Shaping a minibinder against a grass dirigent protein

The target was a dirigent protein from the grass family, Poaceae, or possibly one domain of it. Its site consisted mainly of beta strands and neighboring loops, which a 67-residue minibinder met with strands of its own and a helix. All structures and binding outcomes here were computed, not measured.

Target sequence: MEGVRFGDTGVMDDMLTEGPTRASRHVGRAQGTYVTASLPRRDHEEGGGGPAMLLSMNLVLTDYGGSTMAVMGRNDVTEPVRELAVVGGTGRFRMATGYVLWKTNSWKGKSAVFELDP

Starting binder: SIIKTYIDMSNQQYTLTNGTLYEVKDGKVTIISKGDDDDDEAEARAKEIAKFLKAQSAVLTIVLDEN

Modelled complex:
Amino acid sequence: MEGVRFGDTGVMDDMLTEGPTRASRHVGRAQGTYVTASLPRRDHEEGGGGPAMLLSMNLVLTDYGGSTMAVMGRNDVTEPVRELAVVGGTGRFRMATGYVLWKTNSWKGKSAVFELDP
Amino acid sequence: SIIKTYIDMSNQQYTLTNGTLYEVKDGKVTIISKGDDDDDEAEARAKEIAKFLKAQSAVLTIVLDEN
């Protein structure tokens, strides 16, 4: 994560699945941005952590007629579980509140849950 | 109400502050445009982006408040 720098920006349109493999039923998409919003830290500074991202996304859920949840929060990629806020939504999720626990996937199956190489 | 889903971080675009643009498609990172980076710098950054995206693949547990 050391190569991710303050201001670097990702835009995503990623599949949501029911199970841990890409062969699983598609249940929606995560569409949004993330921006590295932490300044670099020096070795001698206390409380050093990895880069922190501002994540803003819509979760578009097909089982809910295309209703969306709006999710925003701080994503510290060095934490095993990260909490993001549900700040609203559309359709069935109008006025929704809640939270999302983003837990790094412990891949166990045979199909690729996520791969940057074959 | 609780919704559990998996996210596949394989389709993204990534723009660096120096103007370098990367595309991520089907899990493969490609340099689309080099800004002022030389080839070694652009390649090193592509590897770091790949590491970041691999760490971001996740199980999402969505907990909605009742009411």
């Amino acid at each position: 994560m050391e190569g991710v720098r303050f201001g670097d920006t990702g835009v995503m349109d990623d599949m949501l699945t029911e199970g841990p493999t890409r062969a699983s039923r598609h249940v929606g998409r995560a569409q949004g941005t993330y921006v590295t919003a932490s300044l670099p830290r020096r070795d001698h500074e206390e409380g050093g952590g990895g880069p922190a991202m501002l994540l803003s996304m819509n979760l578009v859920l097909t089982d809910y007629g295309g209703s969306t949840m709006a999710v925003m929060g701080r994503n510290d990629v060095t934490e095993p579980v990260r909490e993001l806020a549900v700040v609203g939504g559309t359709g069935r999720f109008r006025m929704a509140t809640g939270y999302v626990l983003w837990k790094t996937n412990s891949w166990k199956g045979k199909s690729a849950v996520f791969e940057l190489d074959p | 109400s609780i919704i559990k889903t998996y996210i596949d971080m394989s389709n993204q675009q990534y723009t660096l502050t120096n103007g370098t643009l990367y595309e991520v498609k089907d899990g493969k990172v490609t340099i689309i445009s080099k800004g002022d980076d030389d080839d070694d710098e652009a390649e090193a950054r592509a590897k770091e982006i790949a590491k970041f995206l691999k760490a971001q693949s996740a199980v999402l547990t969505i907990v909605l408040d009742e009411n």

Each step altered the baseline, meaning the best design so far. Substituted residues belong to the binder, and other residues belong to the target unless marked otherwise.

The first step changed phenylalanine 52 to leucine in the binder's helix, where the ring lay against Met1, Val4, Met53 and Val77. Relative to the baseline, the predicted interaction was neither stronger nor weaker, so phenylalanine stayed. Leucine reached only Met53 and Val77, which suggested that partial coverage of this hydrophobic patch sufficed.

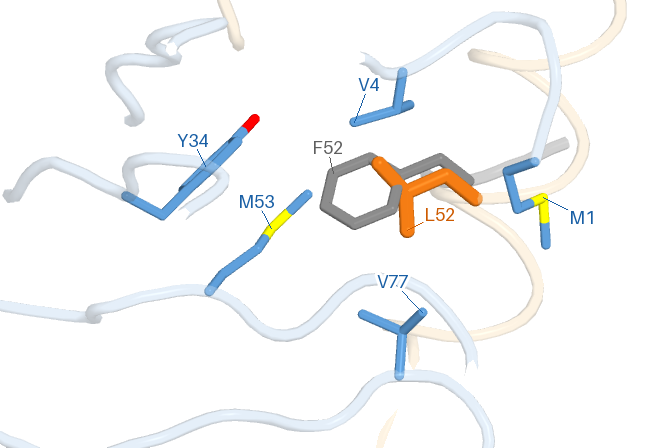
Phenylalanine 52 to leucine near target Met1, Val4, Met53 and Val77, with the old side chain gray, the new one orange and target residues blue. Throughout, dashed lines are the polar contacts of just the one model drawn; the text counts only contacts that most of the models share.

Next came leucine 64 to proline, in the binder's fifth strand, where leucine rested on Met69, Val86 and Phe93. Applied to the baseline, this was predicted to be binding-neutral and was not kept. Proline only grazed Met69, Thr97 and Gly98. A new salt bridge from binder Lys4 to Glu115 may have offset the lost packing.

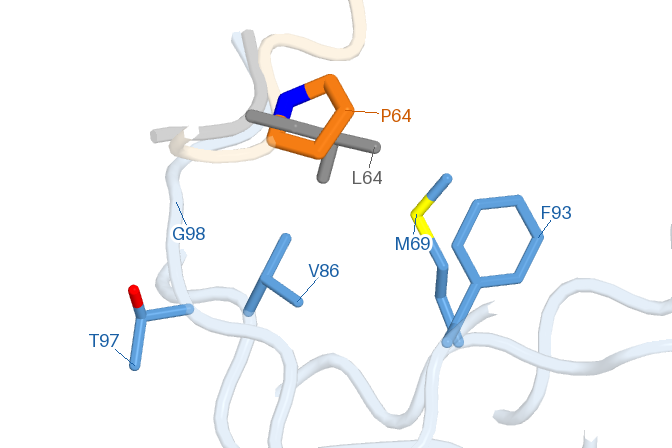
Leucine 64 to proline near target Met69, Val86 and Phe93.

Glutamine 56 to tyrosine replaced a helix residue that touched Val77 and hydrogen-bonded to Arg82 and, through its backbone, to Trp102. The prediction was no real change in binding, and the baseline stood. Tyrosine kept the backbone bond and settled against Met12, Tyr34 and Trp102, apparently trading polar contact for comparable packing.

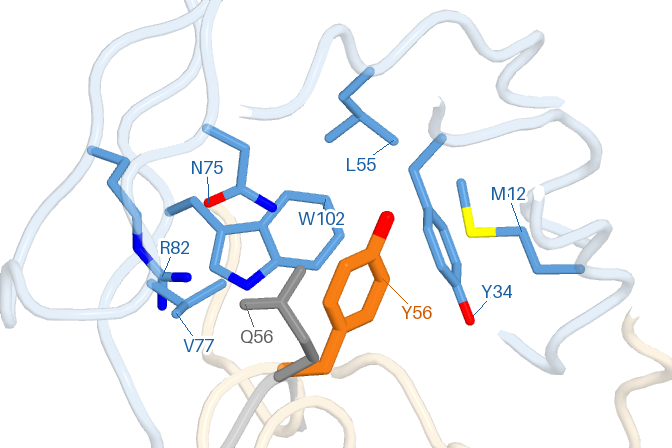
Glutamine 56 to tyrosine near target Met12, Tyr34, Arg82 and Trp102.

Aspartate 8 to methionine altered the first strand, where aspartate paired with the Met15 backbone and formed a salt bridge to Arg22. With this substitution, predicted binding went up, and it entered the baseline. Methionine preserved the pairing and spread across Met15, Thr17, Pro20, Thr21 and Arg22, while binder Asp26 took over the salt bridge. The design probably gained buried surface without giving up its charge pair.

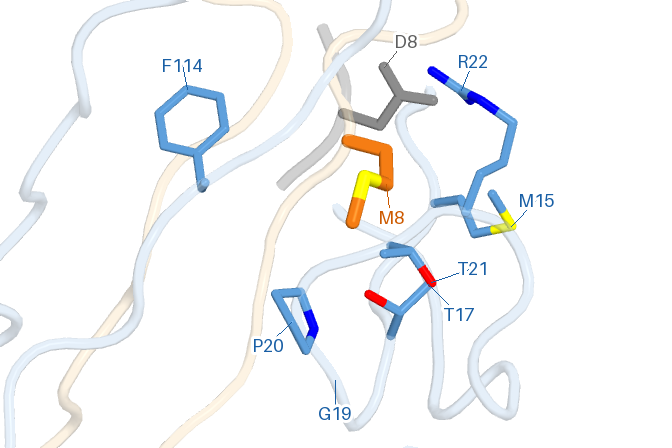
Aspartate 8 to methionine near target Met15, Thr17, Pro20, Thr21 and Arg22.

The following step changed that loop residue, aspartate 26, to lysine. Compared with the baseline, the modelled interaction was weaker, so aspartate remained. Lysine hardly reached Arg22, and the likely cost was replacing an attraction with a like charge.

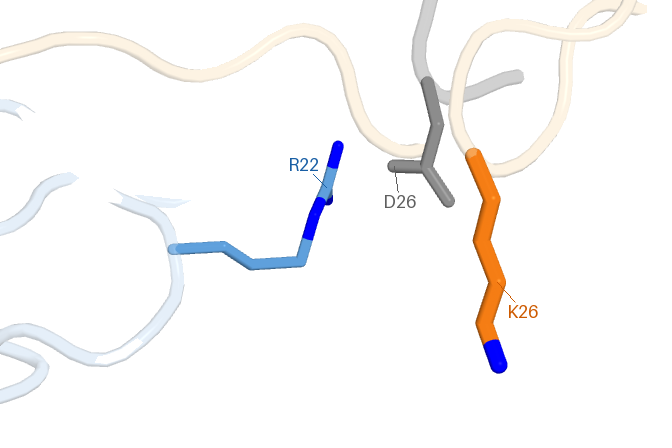
Aspartate 26 to lysine beside target Arg22.

Serine 57 to glutamate involved a loop residue that only brushed Thr104, Asn105 and Trp107. The substitution was predicted to favor binding and was carried forward. Glutamate formed a salt bridge with Arg22 and a backbone hydrogen bond with Asn105. Arg22 again seemed to reward a nearby acid.

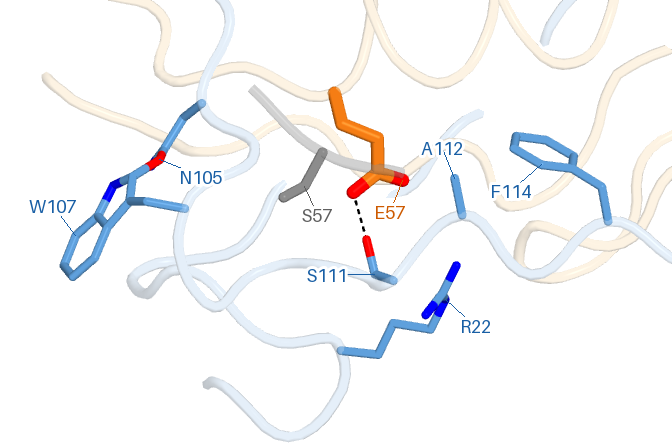
Serine 57 to glutamate near target Arg22, Asn105 and Trp107.

Lysine 28 to tyrosine fell in the fourth strand, which made slight contact there with Val113 and Glu115. The computed verdict was no effect on binding, and lysine was retained. Tyrosine found no lasting partner, as might be expected at the margin of an interface.

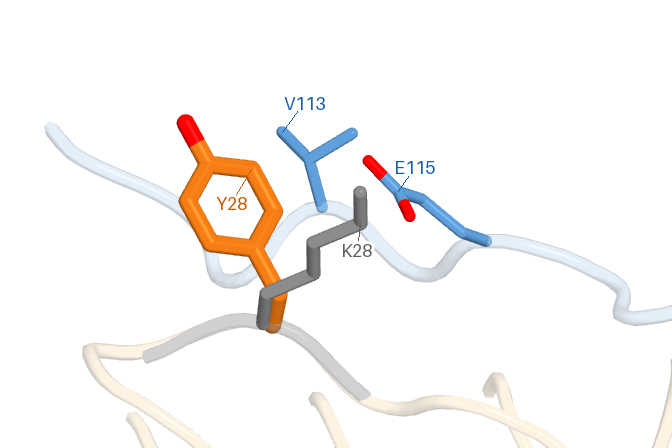
Lysine 28 to tyrosine near target Val113 and Glu115.

Glutamine 12 to leucine changed a second-strand residue that lay against Met12 and Asp14 and hydrogen-bonded to the latter. Predicted binding went down, and the substitution was dropped. Leucine touched Gly10, Val11 and Met12, but its hydrocarbon side chain could not bond to Asp14, the probable reason for the loss.

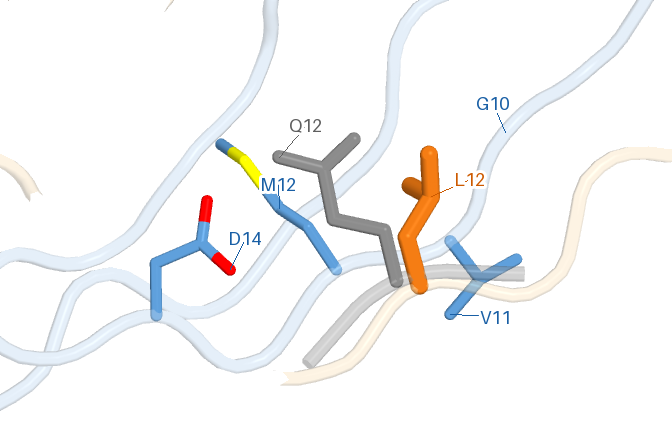
Glutamine 12 to leucine near target Gly10, Val11, Met12 and Asp14.

Glutamine 56 to asparagine shortened a residue that, in this baseline, touched Tyr34 and bonded to Asn75 and Trp102. The predicted interaction was about as strong as before, so glutamine stayed. Asparagine bonded to Arg82 and, like tyrosine, kept the backbone bond to Trp102, which may have mattered more than the side chain.

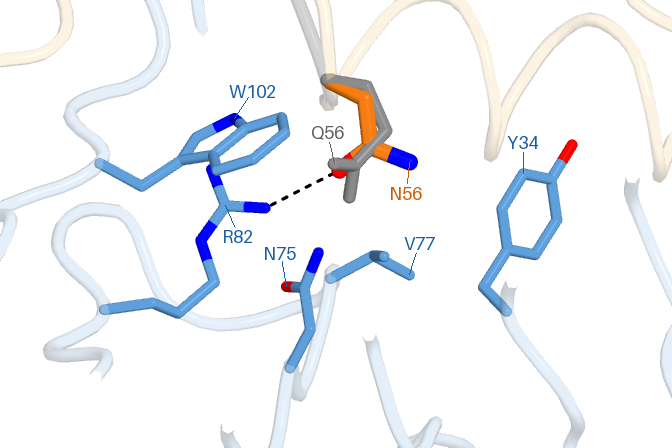
Glutamine 56 to asparagine near target Tyr34, Asn75, Arg82 and Trp102.

Lysine 54 to glutamate reversed a helix charge that lay just within reach of Thr104 and Phe114. It was computed to be binding-neutral and was not adopted. Glutamate merely skimmed Thr104, Ala112 and Val113, so neither charge appeared to have a firm partner.

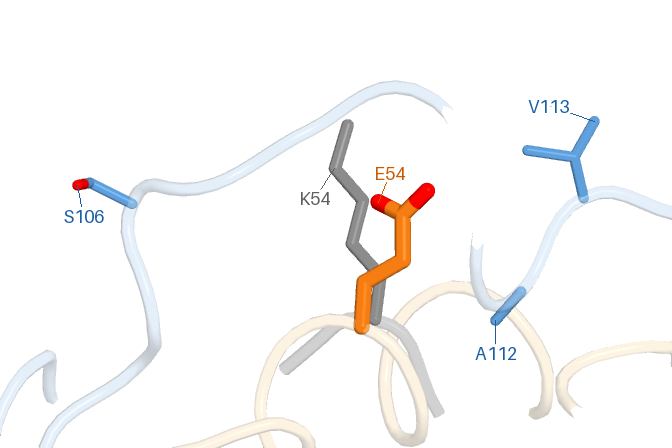
Lysine 54 to glutamate near target Ala112 and Val113.

One step combined threonine 15 to glutamine, alanine 50 to leucine and phenylalanine 52 to leucine. Threonine had paired with the Thr9 backbone, alanine had grazed Phe114, and phenylalanine had covered Tyr34, Met53 and Val77. The prediction was reduced binding, and the baseline held. The binder shifted, the Thr9 pairing disappeared, and neither leucine packed firmly. Leucine 52 had been tolerated alone in an earlier baseline, so the other substitutions or the combination were the likelier cause.

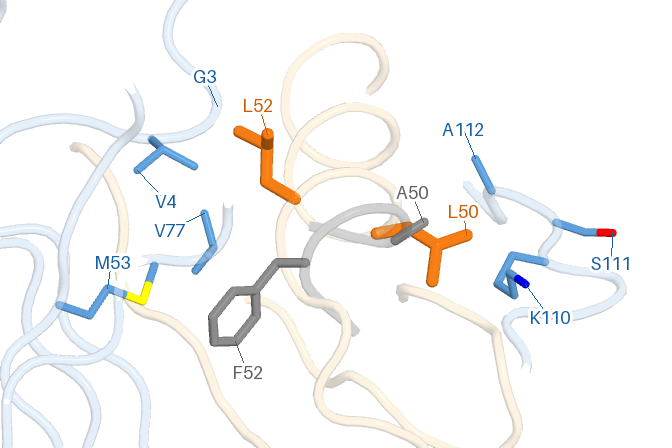
Phenylalanine 52 to leucine and alanine 50 to leucine near target Val4, Met53, Val77 and Ala112.

Glutamate 48 to glutamine removed a helix charge next to Gly3. Predicted binding stayed put, and so did the baseline. Glutamine still touched Gly3 and added a hydrogen bond to the Met1 backbone, but a bond to a chain end may be worth little.

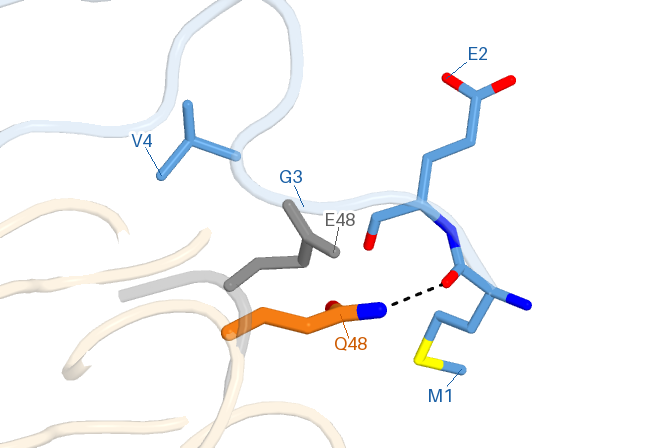
Glutamate 48 to glutamine near target Met1 and Gly3.

Methionine 9 to lysine, leucine 60 to methionine and leucine 64 to proline were then made together. Methionine 9, in a loop, had lightly touched Asp14 and Arg22, leucine 60 had rested on Val100 and Trp102, and leucine 64 on Met69, Val86 and Phe93. The predicted interaction was far weaker than the baseline's, and the set was discarded. Lysine gained a salt bridge to Asp14 and methionine 60 kept the old partners, but proline lost its packing, and binder Ile3 and Ile7 lost Phe93 and Ala30, respectively. The hydrophobic contacts may have loosened collectively, though proline alone had earlier been neutral and no single culprit was identifiable.

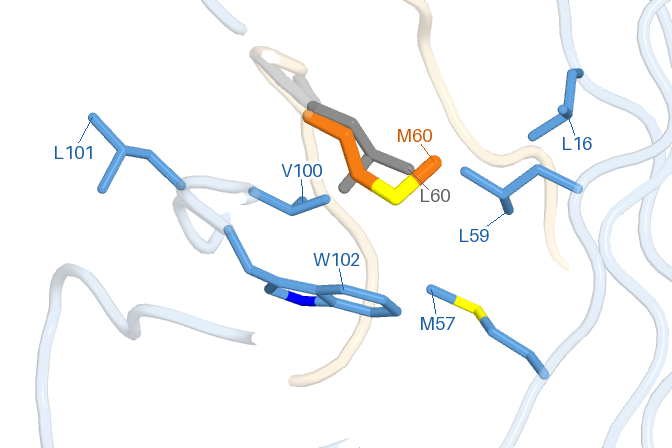
Leucine 60 to methionine near target Leu59, Val100 and Trp102.

Another step joined glutamate 48 to arginine, glutamine 56 to glutamate and leucine 60 to tryptophan. The old residues had contacted, in turn, Gly3; Tyr34, Asn75 and Trp102; and Val100 and Trp102. Together the substitutions were predicted to disfavor binding, and none was kept. Arginine made only glancing contact, glutamate had no steady partner, and tryptophan touched just Trp102. Binder Ile7 and Ile62 also lost packing, perhaps through crowding by the large ring, though its effect was not isolated.

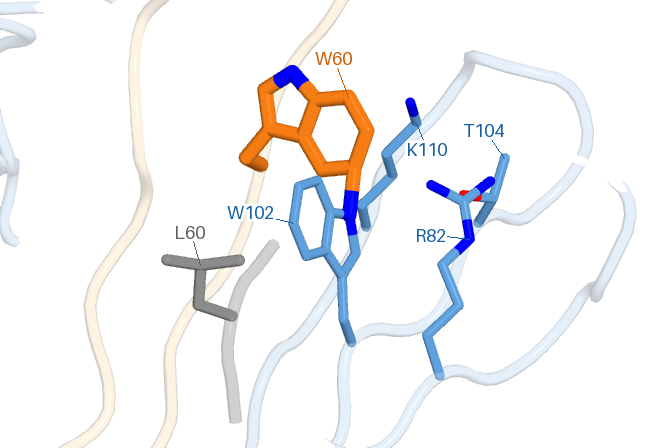
Leucine 60 to tryptophan near target Arg82 and Trp102, with the old binder laid onto the new pose.

Tyrosine 6 to arginine replaced a first-strand residue that paired with the Thr17 backbone and lay over Glu18, Gly19 and Pro20. The computed result was reduced binding, so tyrosine remained. Arginine kept the pairing and touched Gly19 and Pro20 but formed no salt bridge with Glu18. A long, unpaired charge may have suited this loop poorly, although the contacts gave no firm explanation.

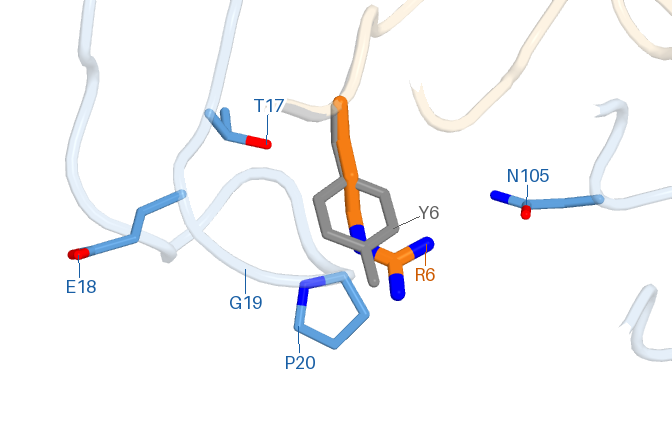
Tyrosine 6 to arginine near target Thr17, Glu18, Gly19 and Pro20.

Glutamine 12 to histidine revisited the residue that touched Met12 and bonded to Asp14. Predicted binding rose, and histidine joined the baseline. It packed against Met12, Asp14 and Tyr34 and hydrogen-bonded to the latter two. Its flat ring, with two nitrogens, probably supplied packing and polar contacts at once.

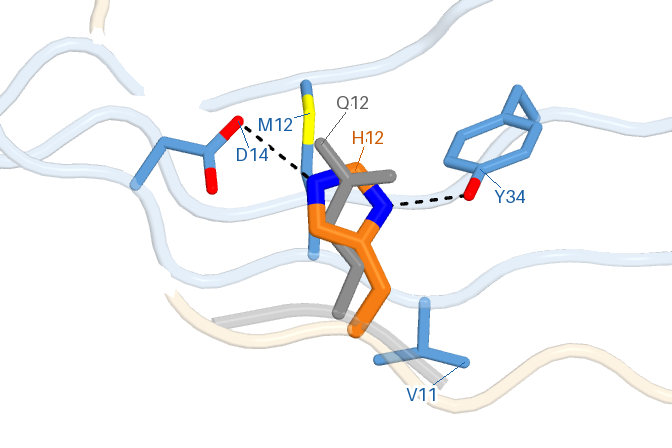
Glutamine 12 to histidine near target Met12, Asp14 and Tyr34.

Tyrosine 6 to serine, methionine 8 to leucine and glutamine 13 to isoleucine came as a group. The old residues paired with the backbones of Thr17, Met15 and Val11, respectively, with tyrosine also covering Glu18 to Pro20 and methionine touching Met15 and Pro20 to Arg22. The modelled interaction was stronger than the baseline's, and all three were carried forward. Every one of those pairings survived, serine bonded to the Gly19 backbone, and leucine lay against Thr17, Thr21 and Arg22. Isoleucine's preference for strands may also have helped, but the credit could not be divided.

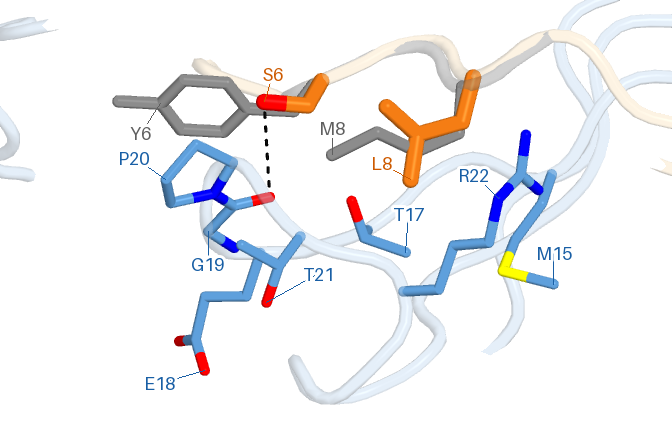
Methionine 8 to leucine and tyrosine 6 to serine near target Thr17, Gly19, Thr21 and Arg22.

Histidine 12 to isoleucine replaced the ring that sat on Met12 and bonded to Asp14 and Tyr34. This was predicted to disfavor binding strongly, and histidine stayed. Isoleucine touched only Met12. As with leucine, the likely problem was a nonpolar side chain facing groups that needed hydrogen bonds.

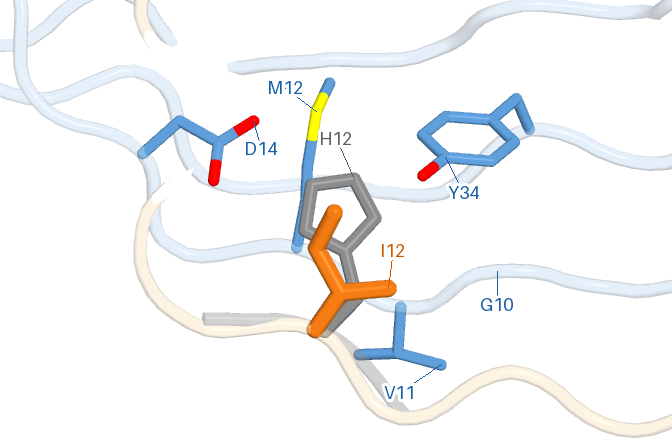
Histidine 12 to isoleucine near target Met12, Asp14 and Tyr34.

A further step combined serine 6 to leucine, serine 10 to proline and histidine 12 to isoleucine. Serine 6 had bonded to Thr17 and Gly19, serine 10 to Asp14 and Met15, and histidine to Asp14 and Tyr34. The prediction was greatly reduced binding, and the baseline was unchanged. The binder moved, all those bonds vanished, and binder Ile7 paired with Thr17 instead, suggesting a slipped strand. Leucine met Leu16 and Val27, proline scarcely touched Asp14, and isoleucine met Gly10 and Met12. Isoleucine alone had already caused a large predicted loss, so the others' share was unclear.

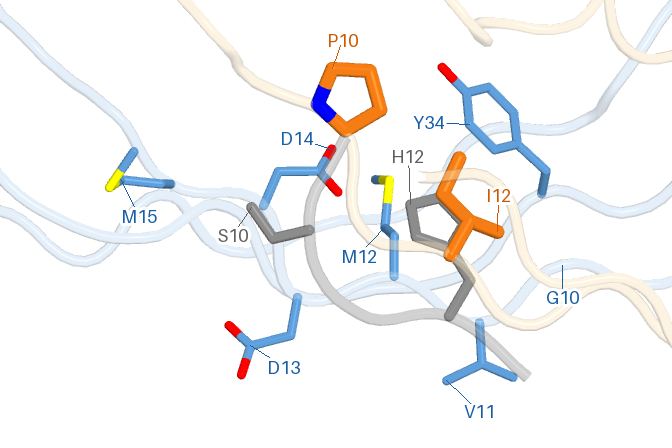
Histidine 12 to isoleucine and serine 10 to proline near target Met12, Asp14, Met15 and Tyr34.

The best design overall carried tyrosine 6 to serine, aspartate 8 to leucine (by way of methionine), glutamine 12 to histidine, glutamine 13 to isoleucine and serine 57 to glutamate. It was predicted to bind far better than the starting binder, with a confidently modelled interface.

Final binder: SIIKTSILMSNHIYTLTNGTLYEVKDGKVTIISKGDDDDDEAEARAKEIAKFLKAQEAVLTIVLDEN

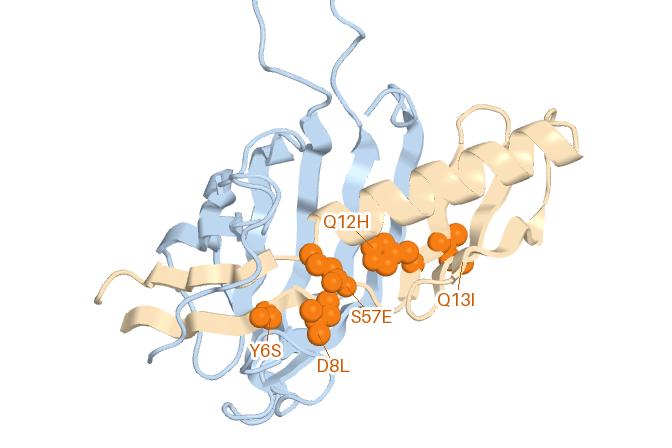
The final complex, with the target pale blue, the binder pale orange and side chains that differ from the start as orange spheres.

The predictions favored a binder that paired backbones along two stretches of the target, with binder positions 6 to 15 against Thr9 to Thr17 and positions 59 to 65 against Thr97 to Lys103. Hydrophobic side chains at binder positions 7, 60 and 62 packed around Trp102 and Val100, though their individual worth was not tested. Among side chains, the clearest preferences were a hydrogen-bonding residue at 12, best of all histidine, facing Asp14 and Tyr34; a hydrophobic one at 8; and acids at 26 and 57 near Arg22. Binder positions 28, 48, 52, 54, 56 and 64 tolerated the single substitutions tried. The predictions argued against aliphatic residues at 12, lysine at 26, arginine at 6, and combinations that disturbed the strand pairing or loosened the hydrophobic packing.